# Fitting a nanobody to a DUF6699 domain-containing protein

How do you cover an oily surface that has charges scattered through it? That is the problem this DUF6699 domain-containing protein poses. Its helices and loops place aromatic and aliphatic side chains, which benefit from burial, beside acidic and basic ones, which need water or a partner. Every structure and outcome here is a computed prediction, untested by experiment.

Here is the target: MATGHAAWLPQGCYPTVAYGYGWYAPYPYYVHPTPQALVYTSPPLSKSPRSIFPNVNKYLAVDTTLLKYDVRRPPDKAIDTSYYYRLSQRSAGGRKNLTTLHLISKDFPWRFTIYGSETKPITCADVWKSLHDGLNQDIEDAEWAIVCSFDDQRRGEIMEAAKGRCGGSELQLKRIDWLGDRIAFVGVEVDTDFAQSRCLPGGDDGQETWLVRFSPL

And here is our starting nanobody: QVQLVESGGGSVQPGGSLRLSCVVSGYTYSTGSMGWFRQVPGKGLEWVSGISRRSGKTYYADSVKGRFTISQDNAKNTVYLQMNSLKPEDTAMYYCAAFTYDPKDPEFHQYWGKGTQVTVSS

Folding the sequences together gives this model.
């Protein structure tokens, strides 16, 4: 059992690598356009004008976003085209331009790191793409050995998600399988204590860190 | 609060042995796993060994199979790593970690110790 380098482990702070979720229809929110599409107004993508998380764009913040994004698919395909183009280039930090951002979750062990610059700050699209790309990576053997140390229920949930995705052929575990059926991005939040728990002692680099929330579709 | 404290590190010559200990306090879950990881400065963290708290089943990276043995004493909330036939490439900071899944709250939790240095040199 394996590589000896597990991508989800802390490296000064948490290692910067990627991760996966359960099967549903390949185009789940849009399989059959509703007959009521003829009265299409731009429904709000935000519950309120202001999030309790002041440095998070309200279209990303868990307390204000109405966006439900299936991370199994590229964001420009899974998010309604008109909403994607309006939101994708907006600063992920809202009024604050972010140049380094860590994404973590209680649903998976990995940390994704996104880099921007003063001239190209991190956007909402960068957040969605980082989740999609990261979760499309394979589970490393060392990471799987750790899961096999859990009780049988957790291992079984990941295996069932992988079987559903692979369609019964050779089982190949992807990070999205870690999420089971909770494959919808429903927002981010700030939780400083949890973020600290994902770092080695003294390894916090002080960079903005957001906790990603998921739900079933 | 869950706390993990490693001990037992030190310097040995190649071929020597060390036994690392990790004492866990504040641990409220009866399931999950513990493991040992190591890091050479400037390199990524490497998984070494793991043990299921419930089943006692043990797991090893290929680089340490046959030389290292992980074990646990649940009465003392302690996990051990017996390291035999040590090589210079085993030199690293060794970290104990606990990974837990709360059946009532399906959140994945990780807890890390501060590390203990192991140095193997002639």
């Amino acid at each position: 059992m394996a590589t000896g380098h597990a991508a989800w482990l802390p490296q000064g702070c948490y290692p910067t690598v990627a991760y996966g979720y359960g099967w549903y229809a390949p185009y789940p929110y849009y399989v059959h356009p509703t007959p009521q599409a003829l009265v299409y107004t731009s429904p709000p993508l935000s519950k309120s004008p202001r999030s309790i998380f002041p440095n998070v764009n309200k279209y990303l913040a868990v307390d204000t976003t109405l966006l439900k994004y299936d991370v199994r698919r590229p964001p420009d395909k899974a998010i309604d085209t008109s909403y994607y183009y309006r939101l994708s280039q907006r600063s992920a930090g809202g009024r604050k331009n972010l140049t380094t951002l860590h994404l973590i979750s209680k649903d998976f062990p990995w940390r994704f790191t996104i880099y921007g610059s003063e001239t190209k700050p991190i956007t909402c699209a960068d957040v969605w793409k980082s989740l999609h790309d990261g979760l499309n990576q394979d589970i490393e053997d060392a990471e799987w050995a750790i899961v096999c140390s859990f009780d049988d229920q957790r291992r079984g949930e990941i295996m069932e998600a992988a079987k559903g995705r692979c369609g019964g052929s050779e089982l190949q575990l992807k990070r999205i399988d870690w999420l089971g059926d909770r494959i919808a991005f429903v927002g981010v939040e700030v939780d400083t204590d949890f973020a600290q728990s994902r770092c080695l002692p003294g390894g916090d680099d002080g960079q903005e860190t957001w906790l990603v929330r998921f739900s079933p579709l | 609060q869950v706390q993990l404290v490693e001990s037992g590190g030190g310097s040995v010559q190649p071929g020597g042995s060390l036994r690392l200990s990790c004492v866990v306090s504040g641990y409220t879950y009866s399931t999950g796993s513990m493991g040992w990881f190591r890091q050479v400065p400037g390199k990524g963290l490497e998984w070494v060994s793991g043990i299921s708290r419930r089943s006692g089943k043990t797991y090893y990276a290929d680089s340490v199979k046959g030389r290292f043995t992980i074990s646990q004493d649940n009465a003392k909330n302690t996990v051990y790593l017996q390291m035999n036939s040590l090589k210079p490439e085993d030199t690293a900071m060794y970290y104990c970690a606990a990974f837990t899944y709360d059946p009532k709250d399906p959140e994945f939790h990780q807890y890390w110790g501060k590390g203990t240095q192991v140095t193997v040199s002639s």

We number each chain sequentially, without an antibody scheme. At the start, the binder's CDR3 loop lies against target residues including K106, P109 and F150, CDR2 meets the target's S149, and the framework rests on its A142, A145 and L200. Each variant is made from the running best and compared with it.

## CDR3 and the helix around the target's S149

The D105I variant, set against the starting design, is predicted to be a stronger binder. Neither aspartate nor isoleucine at this CDR3 position keeps a steady contact with the target, so the contacts don't explain the gain. Removing a charge might affect how the loop settles. We carry D105I forward.

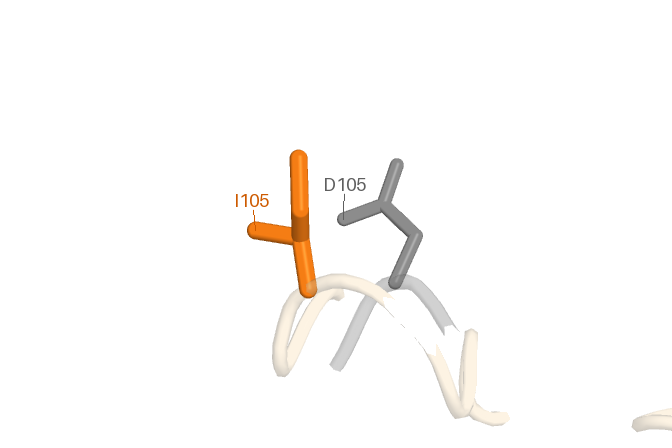
D105I is shown with the old side chain gray and the new one orange, and no target residue, blue in these close-ups, near enough to draw. Dashes in these pictures mark polar contacts in a single prediction; only those that persist from model to model count as bonds in the text.

Next we assess R54K with F108L, and predicted binding is weaker than that of the running best. In CDR2, lysine loses the salt bridge that arginine makes to the target's D151. In CDR3, leucine keeps the backbone hydrogen bonds to the target's K106 and R198 and still touches P109 and F150, but no longer reaches W8 or W178. Either loss could matter, and we keep neither mutation.

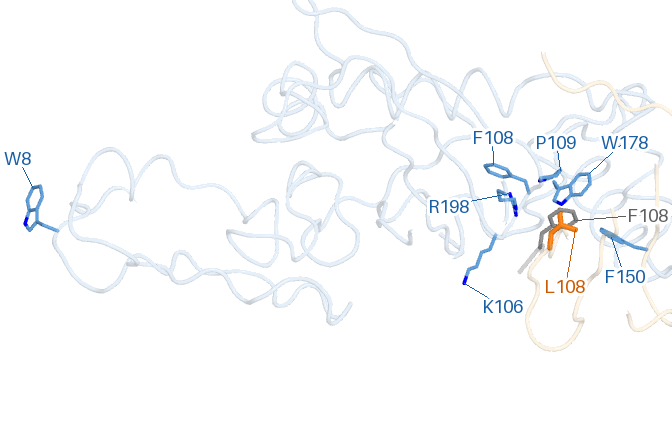
F108L is shown among the target's W8, K106, F108, P109, F150, W178 and R198.

The binder is altered by S33I and I51Y, and its predicted grip is greatly loosened. Beforehand, S33 in CDR1 rests against the target's S149, which I51 in CDR2 only grazes. Afterward, the binder cannot be placed reliably, so we have no new contacts to read. Crowding by the larger side chains is a plausible guess. Both are dropped.

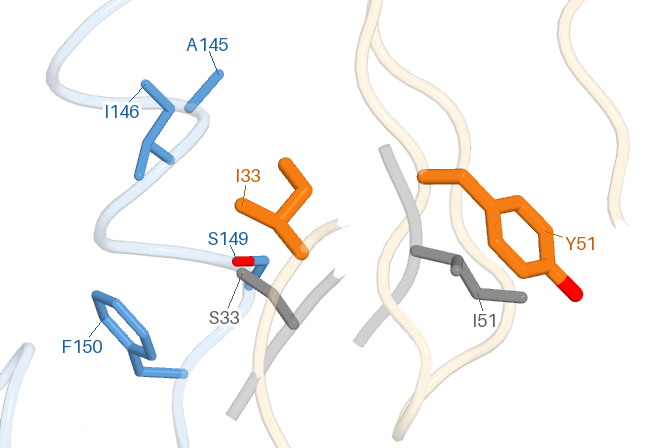
S33I and I51Y appear with the target's A145, I146, S149 and F150.

Through G32N and P106R we modify the binder again, and its predicted affinity rises. Position 32 in CDR1 stays marginal, just brushing the target's S149. In CDR3, proline skims the target's K106 and D107, whereas arginine lies against its R182. That brings like charges together, though arginines can stack their flat ends. Meanwhile, the binder's F108 loses touch with the target's W178. We can't divide the credit, and both mutations go forward.

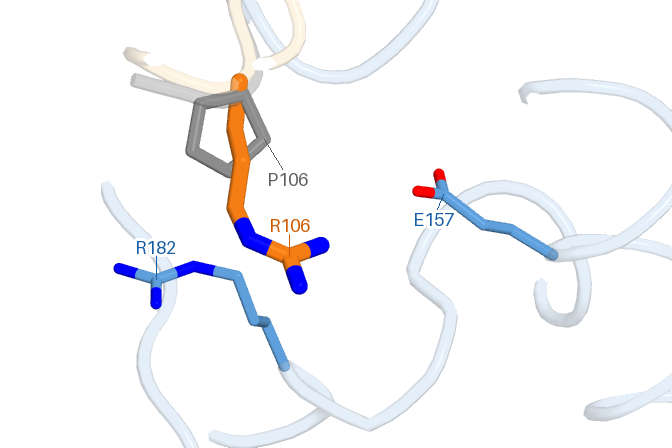
P106R is shown beside the target's E157 and R182.

The variant with S33G and F108P, set against the running best, is computed to be a far weaker binder. No dependable binding arrangement emerges. Glycine removes the side chain that meets the target's S149. Proline removes the ring that sits against the target's own F108, P109 and F150, and it lacks the amide hydrogen that backbone pairing with K106 may need. Neither is kept.

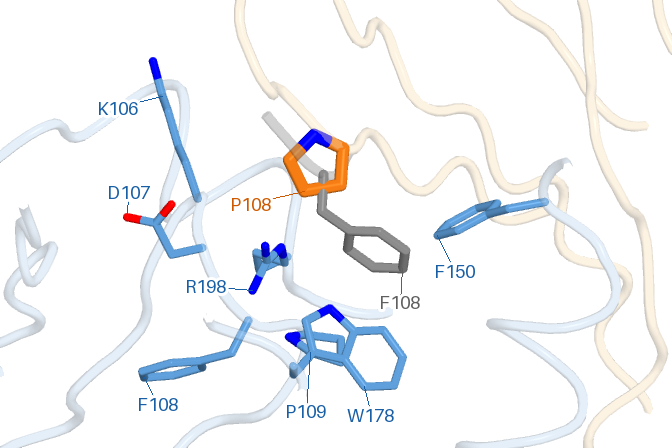
F108P appears among the target's K106, D107, F108, P109, F150, W178 and R198.

## The charged rim and its neighbors

For Y101V with R106H, both in CDR3, modelled binding is weaker than that of the running best. Tyrosine lies against the target's F150 and R154 and hydrogen-bonds to E157; valine retains only F150. Histidine still touches the target's R182, without the close like charge. The binder's S33 and F108 gain contacts with the target's F150 and W178, respectively. Losing tyrosine's reach may outweigh all that, though the pair doesn't isolate it. The running best stands.

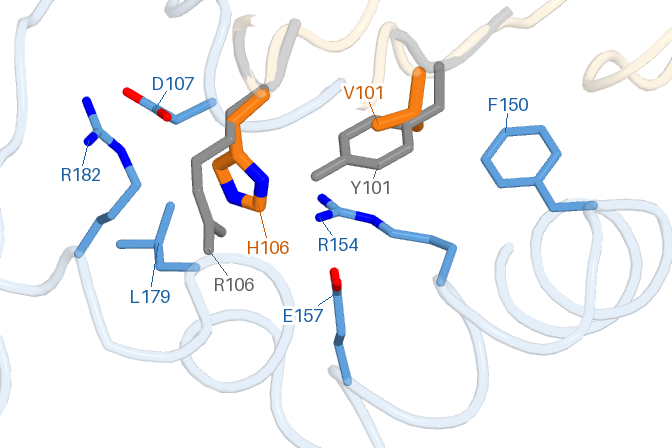
R106H and Y101V are shown with the target's D107, F150, R154, E157, L179 and R182.

The binder is altered in CDR2 by S52D and K57T, and its predicted grip tightens. Aspartate stays against the target's S149 but gives up serine's hydrogen bond to that backbone. Position 57 has no lasting contact either way.

Elsewhere, the binder's R106 gains a salt bridge to the target's E157, and its F108 regains W178. In exchange, the binder's R54 loses its salt bridge to D151, while its S33 and W47 ease away from S149 and A145. The benefit may come from this overall resettling. Both mutations stay.

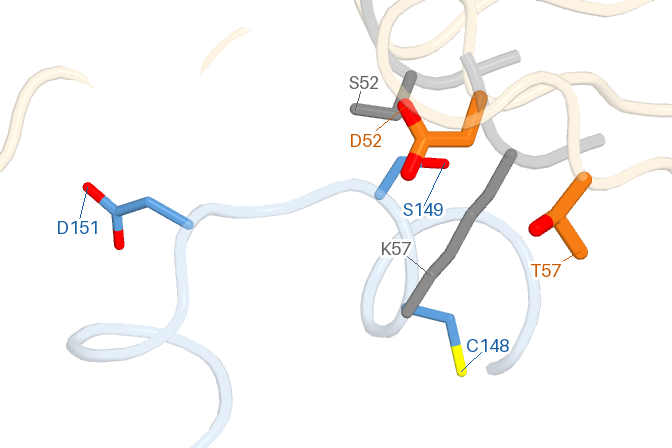
S52D and K57T appear with the target's C148, S149 and D151.

With S33F in CDR1, predicted affinity falls. Serine now only grazes the target's I146 and S149, while phenylalanine presses against both and against A145. So more contact need not mean a better design. Perhaps the ring is awkward to fit against this helix, but the contacts alone don't tell us. We keep serine.

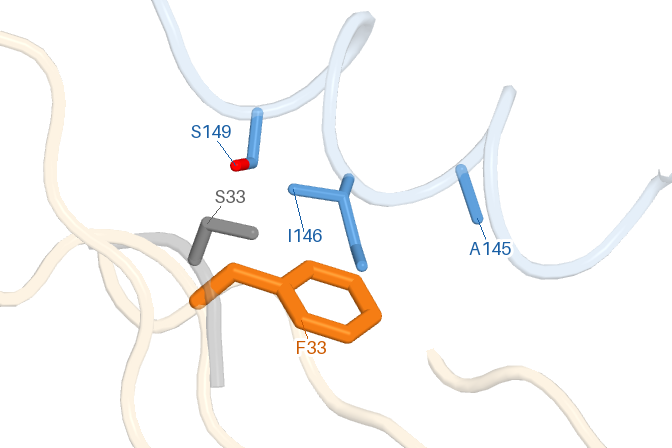
S33F is shown against the target's A145, I146 and S149.

The H109Y variant, set against the running best, is predicted to be a weaker binder. Both rings at this CDR3 position rest on the target's F194, and the binder's S33 even recovers its contact with S149. Nothing in those contacts explains the decline. Histidine stays.

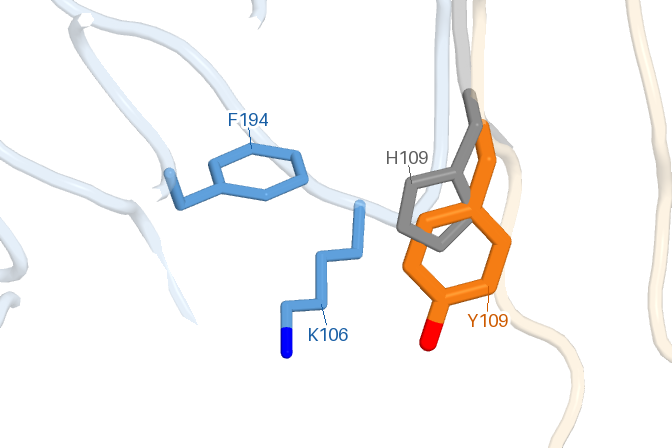
H109Y appears beside the target's K106 and F194.

We next assess Y101W with P103S, both in CDR3, and computed binding is stronger than that of the running best. Tryptophan keeps tyrosine's contacts with the target's F150 and R154 and adds D107. A broad ring suits a surface built from a phenyl group and an arginine's long side chain. Position 103 makes no consistent contact before or after, but releasing a proline could reshape the loop, so the credit belongs to the pair. We adopt both.

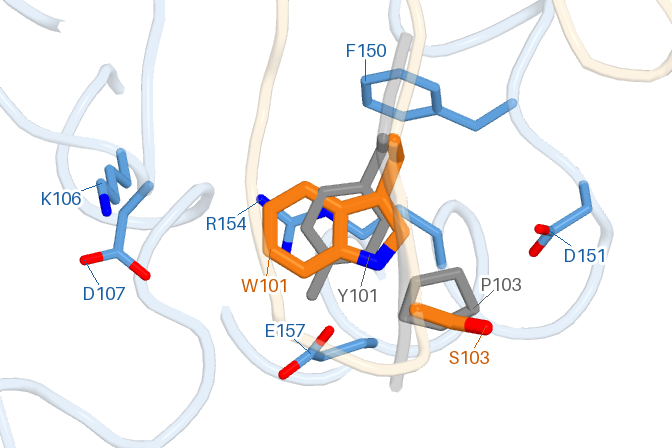
Y101W and P103S are shown with the target's K106, D107, F150, D151, R154 and E157.

## The aromatic patches around the target's F150 and W144

The binder is altered by N32F and F108T, and its modelled grip loosens sharply. Position 32 still just brushes the target's S149. Threonine at 108 preserves the backbone hydrogen bonds and touches the target's F108 and P109, but loses I146, F150 and W178. The binder's W47 and W101 also part from the target's D141 and D107. A small polar side chain probably fills this oily hollow poorly, although N32F may contribute. We discard both.

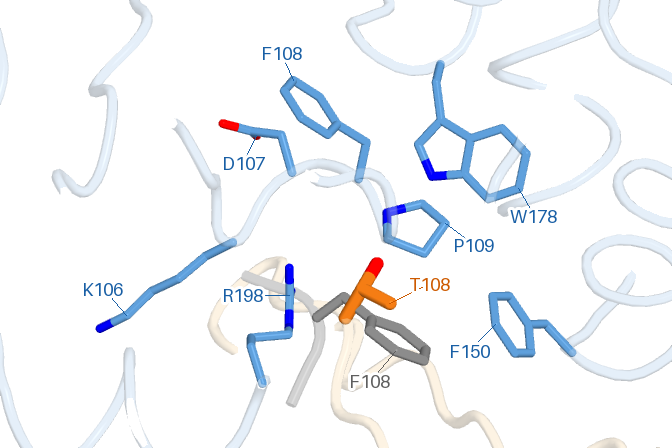
F108T appears among the target's K106, D107, F108, P109, F150, W178 and R198.

Modified through Y59R and F99Y, the binder falls steeply in predicted affinity. In CDR2, Y59 covers the target's W144 and A145, whereas arginine keeps only A145. In CDR3, position 99 still meets the target's I146, but now brings a hydroxyl that may be costly to bury. The binder's S33 gains a hydrogen bond to S149, while its W101 loses D107. Neither mutation goes forward.

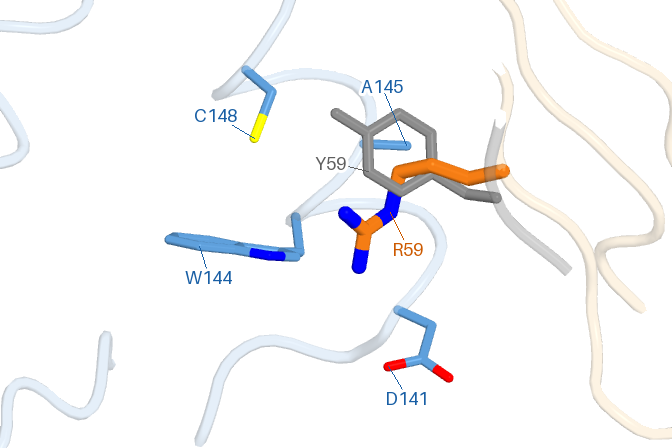
Y59R is shown with the target's D141, W144, A145 and C148.

The Y59N variant, set against the running best, is expected to be a weaker binder. Here position 59 changes alone, and again it keeps the target's A145 and loses W144. The binder's S33 and F99 pick up the target's F150, while its W47 and D62 move away from D141. We can infer that tyrosine's ring against the tryptophan is worth having, and Y59 stays.

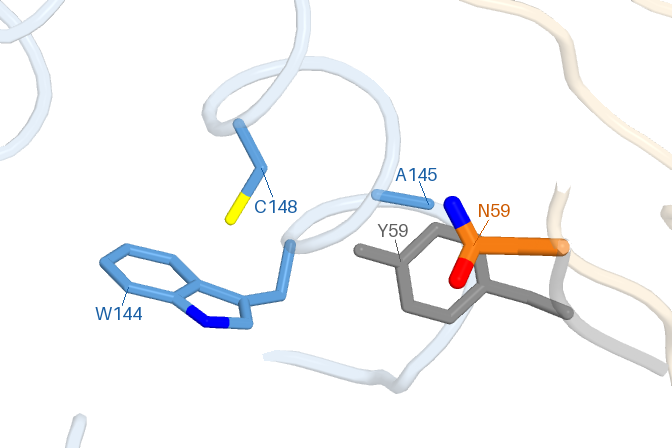
Y59N appears beside the target's W144, A145 and C148.

For F99R with F108M, predicted binding is far weaker than that of the running best. The original CDR3 rings both touch the target's I146, and the one at 108 also reaches F150 and W178. The variant has no trustworthy placement to inspect. Putting a charge and a flexible chain where the rings sit plausibly disrupts this nonpolar cluster. Both phenylalanines remain.

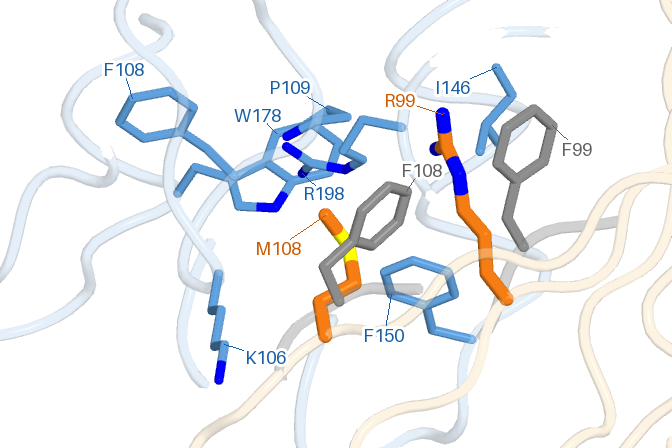
F108M and F99R are shown with the target's K106, F108, P109, I146, F150, W178 and R198.

The binder is altered by Y59L and F99M, and its predicted grip loosens. Leucine, though hydrophobic, also holds the target's A145 without reaching W144. Methionine maintains contact with the target's I146. Elsewhere, the binder's W101 and R106 stop resting against the target's D107 and R182. The loss of W144 fits what we've seen, though F99M may share the blame. We keep neither.

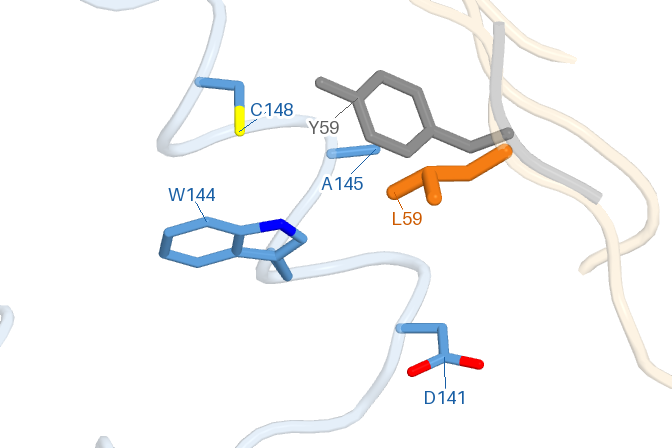
Y59L appears with the target's D141, W144, A145 and C148.

## The whole interface

Our best design overall carries G32N, S52D, K57T, Y101W, P103S, D105I and P106R. It is predicted to bind far better than the start, with a confidently modelled interface.

Its sequence is: QVQLVESGGGSVQPGGSLRLSCVVSGYTYSTNSMGWFRQVPGKGLEWVSGIDRRSGTTYYADSVKGRFTISQDNAKNTVYLQMNSLKPEDTAMYYCAAFTWDSKIREFHQYWGKGTQVTVSS

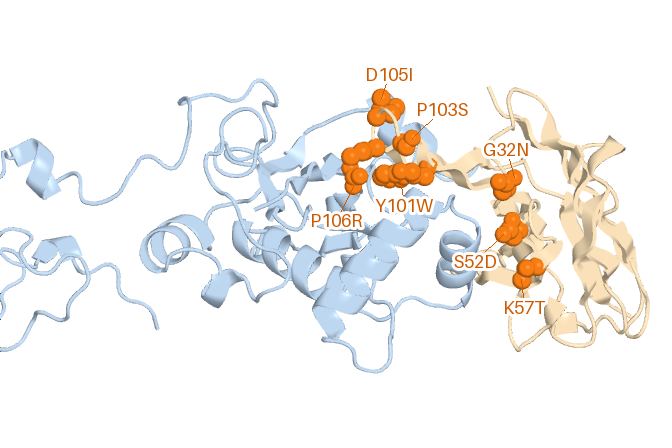
The final complex shows the target in pale blue and the binder in pale orange, with side chains that differ from the start as orange spheres.

So what does this target want? The predictions favor aromatic side chains on its nonpolar patches: phenylalanine at binder position 108, reaching the target's I146, F150 and W178, and tyrosine at 59, against W144. They also favor phenylalanine at 99 and tryptophan at 101, although of these positions only 59 is tested alone.

Around those rings, the favored design pairs the binder's R106 with the target's E157, and the binder's E107 with the target's K106. Backbone hydrogen bonds hold binder position 108 in place, and framework residues L45, Y95 and W112 cover the target's L200. Isoleucine is preferred to aspartate at binder position 105, for reasons the contacts leave open.

The predictions argue against bulk at binder position 33, tyrosine at 109, and trading the rings at 59, 99, 101 or 108 for smaller, more flexible or charged side chains.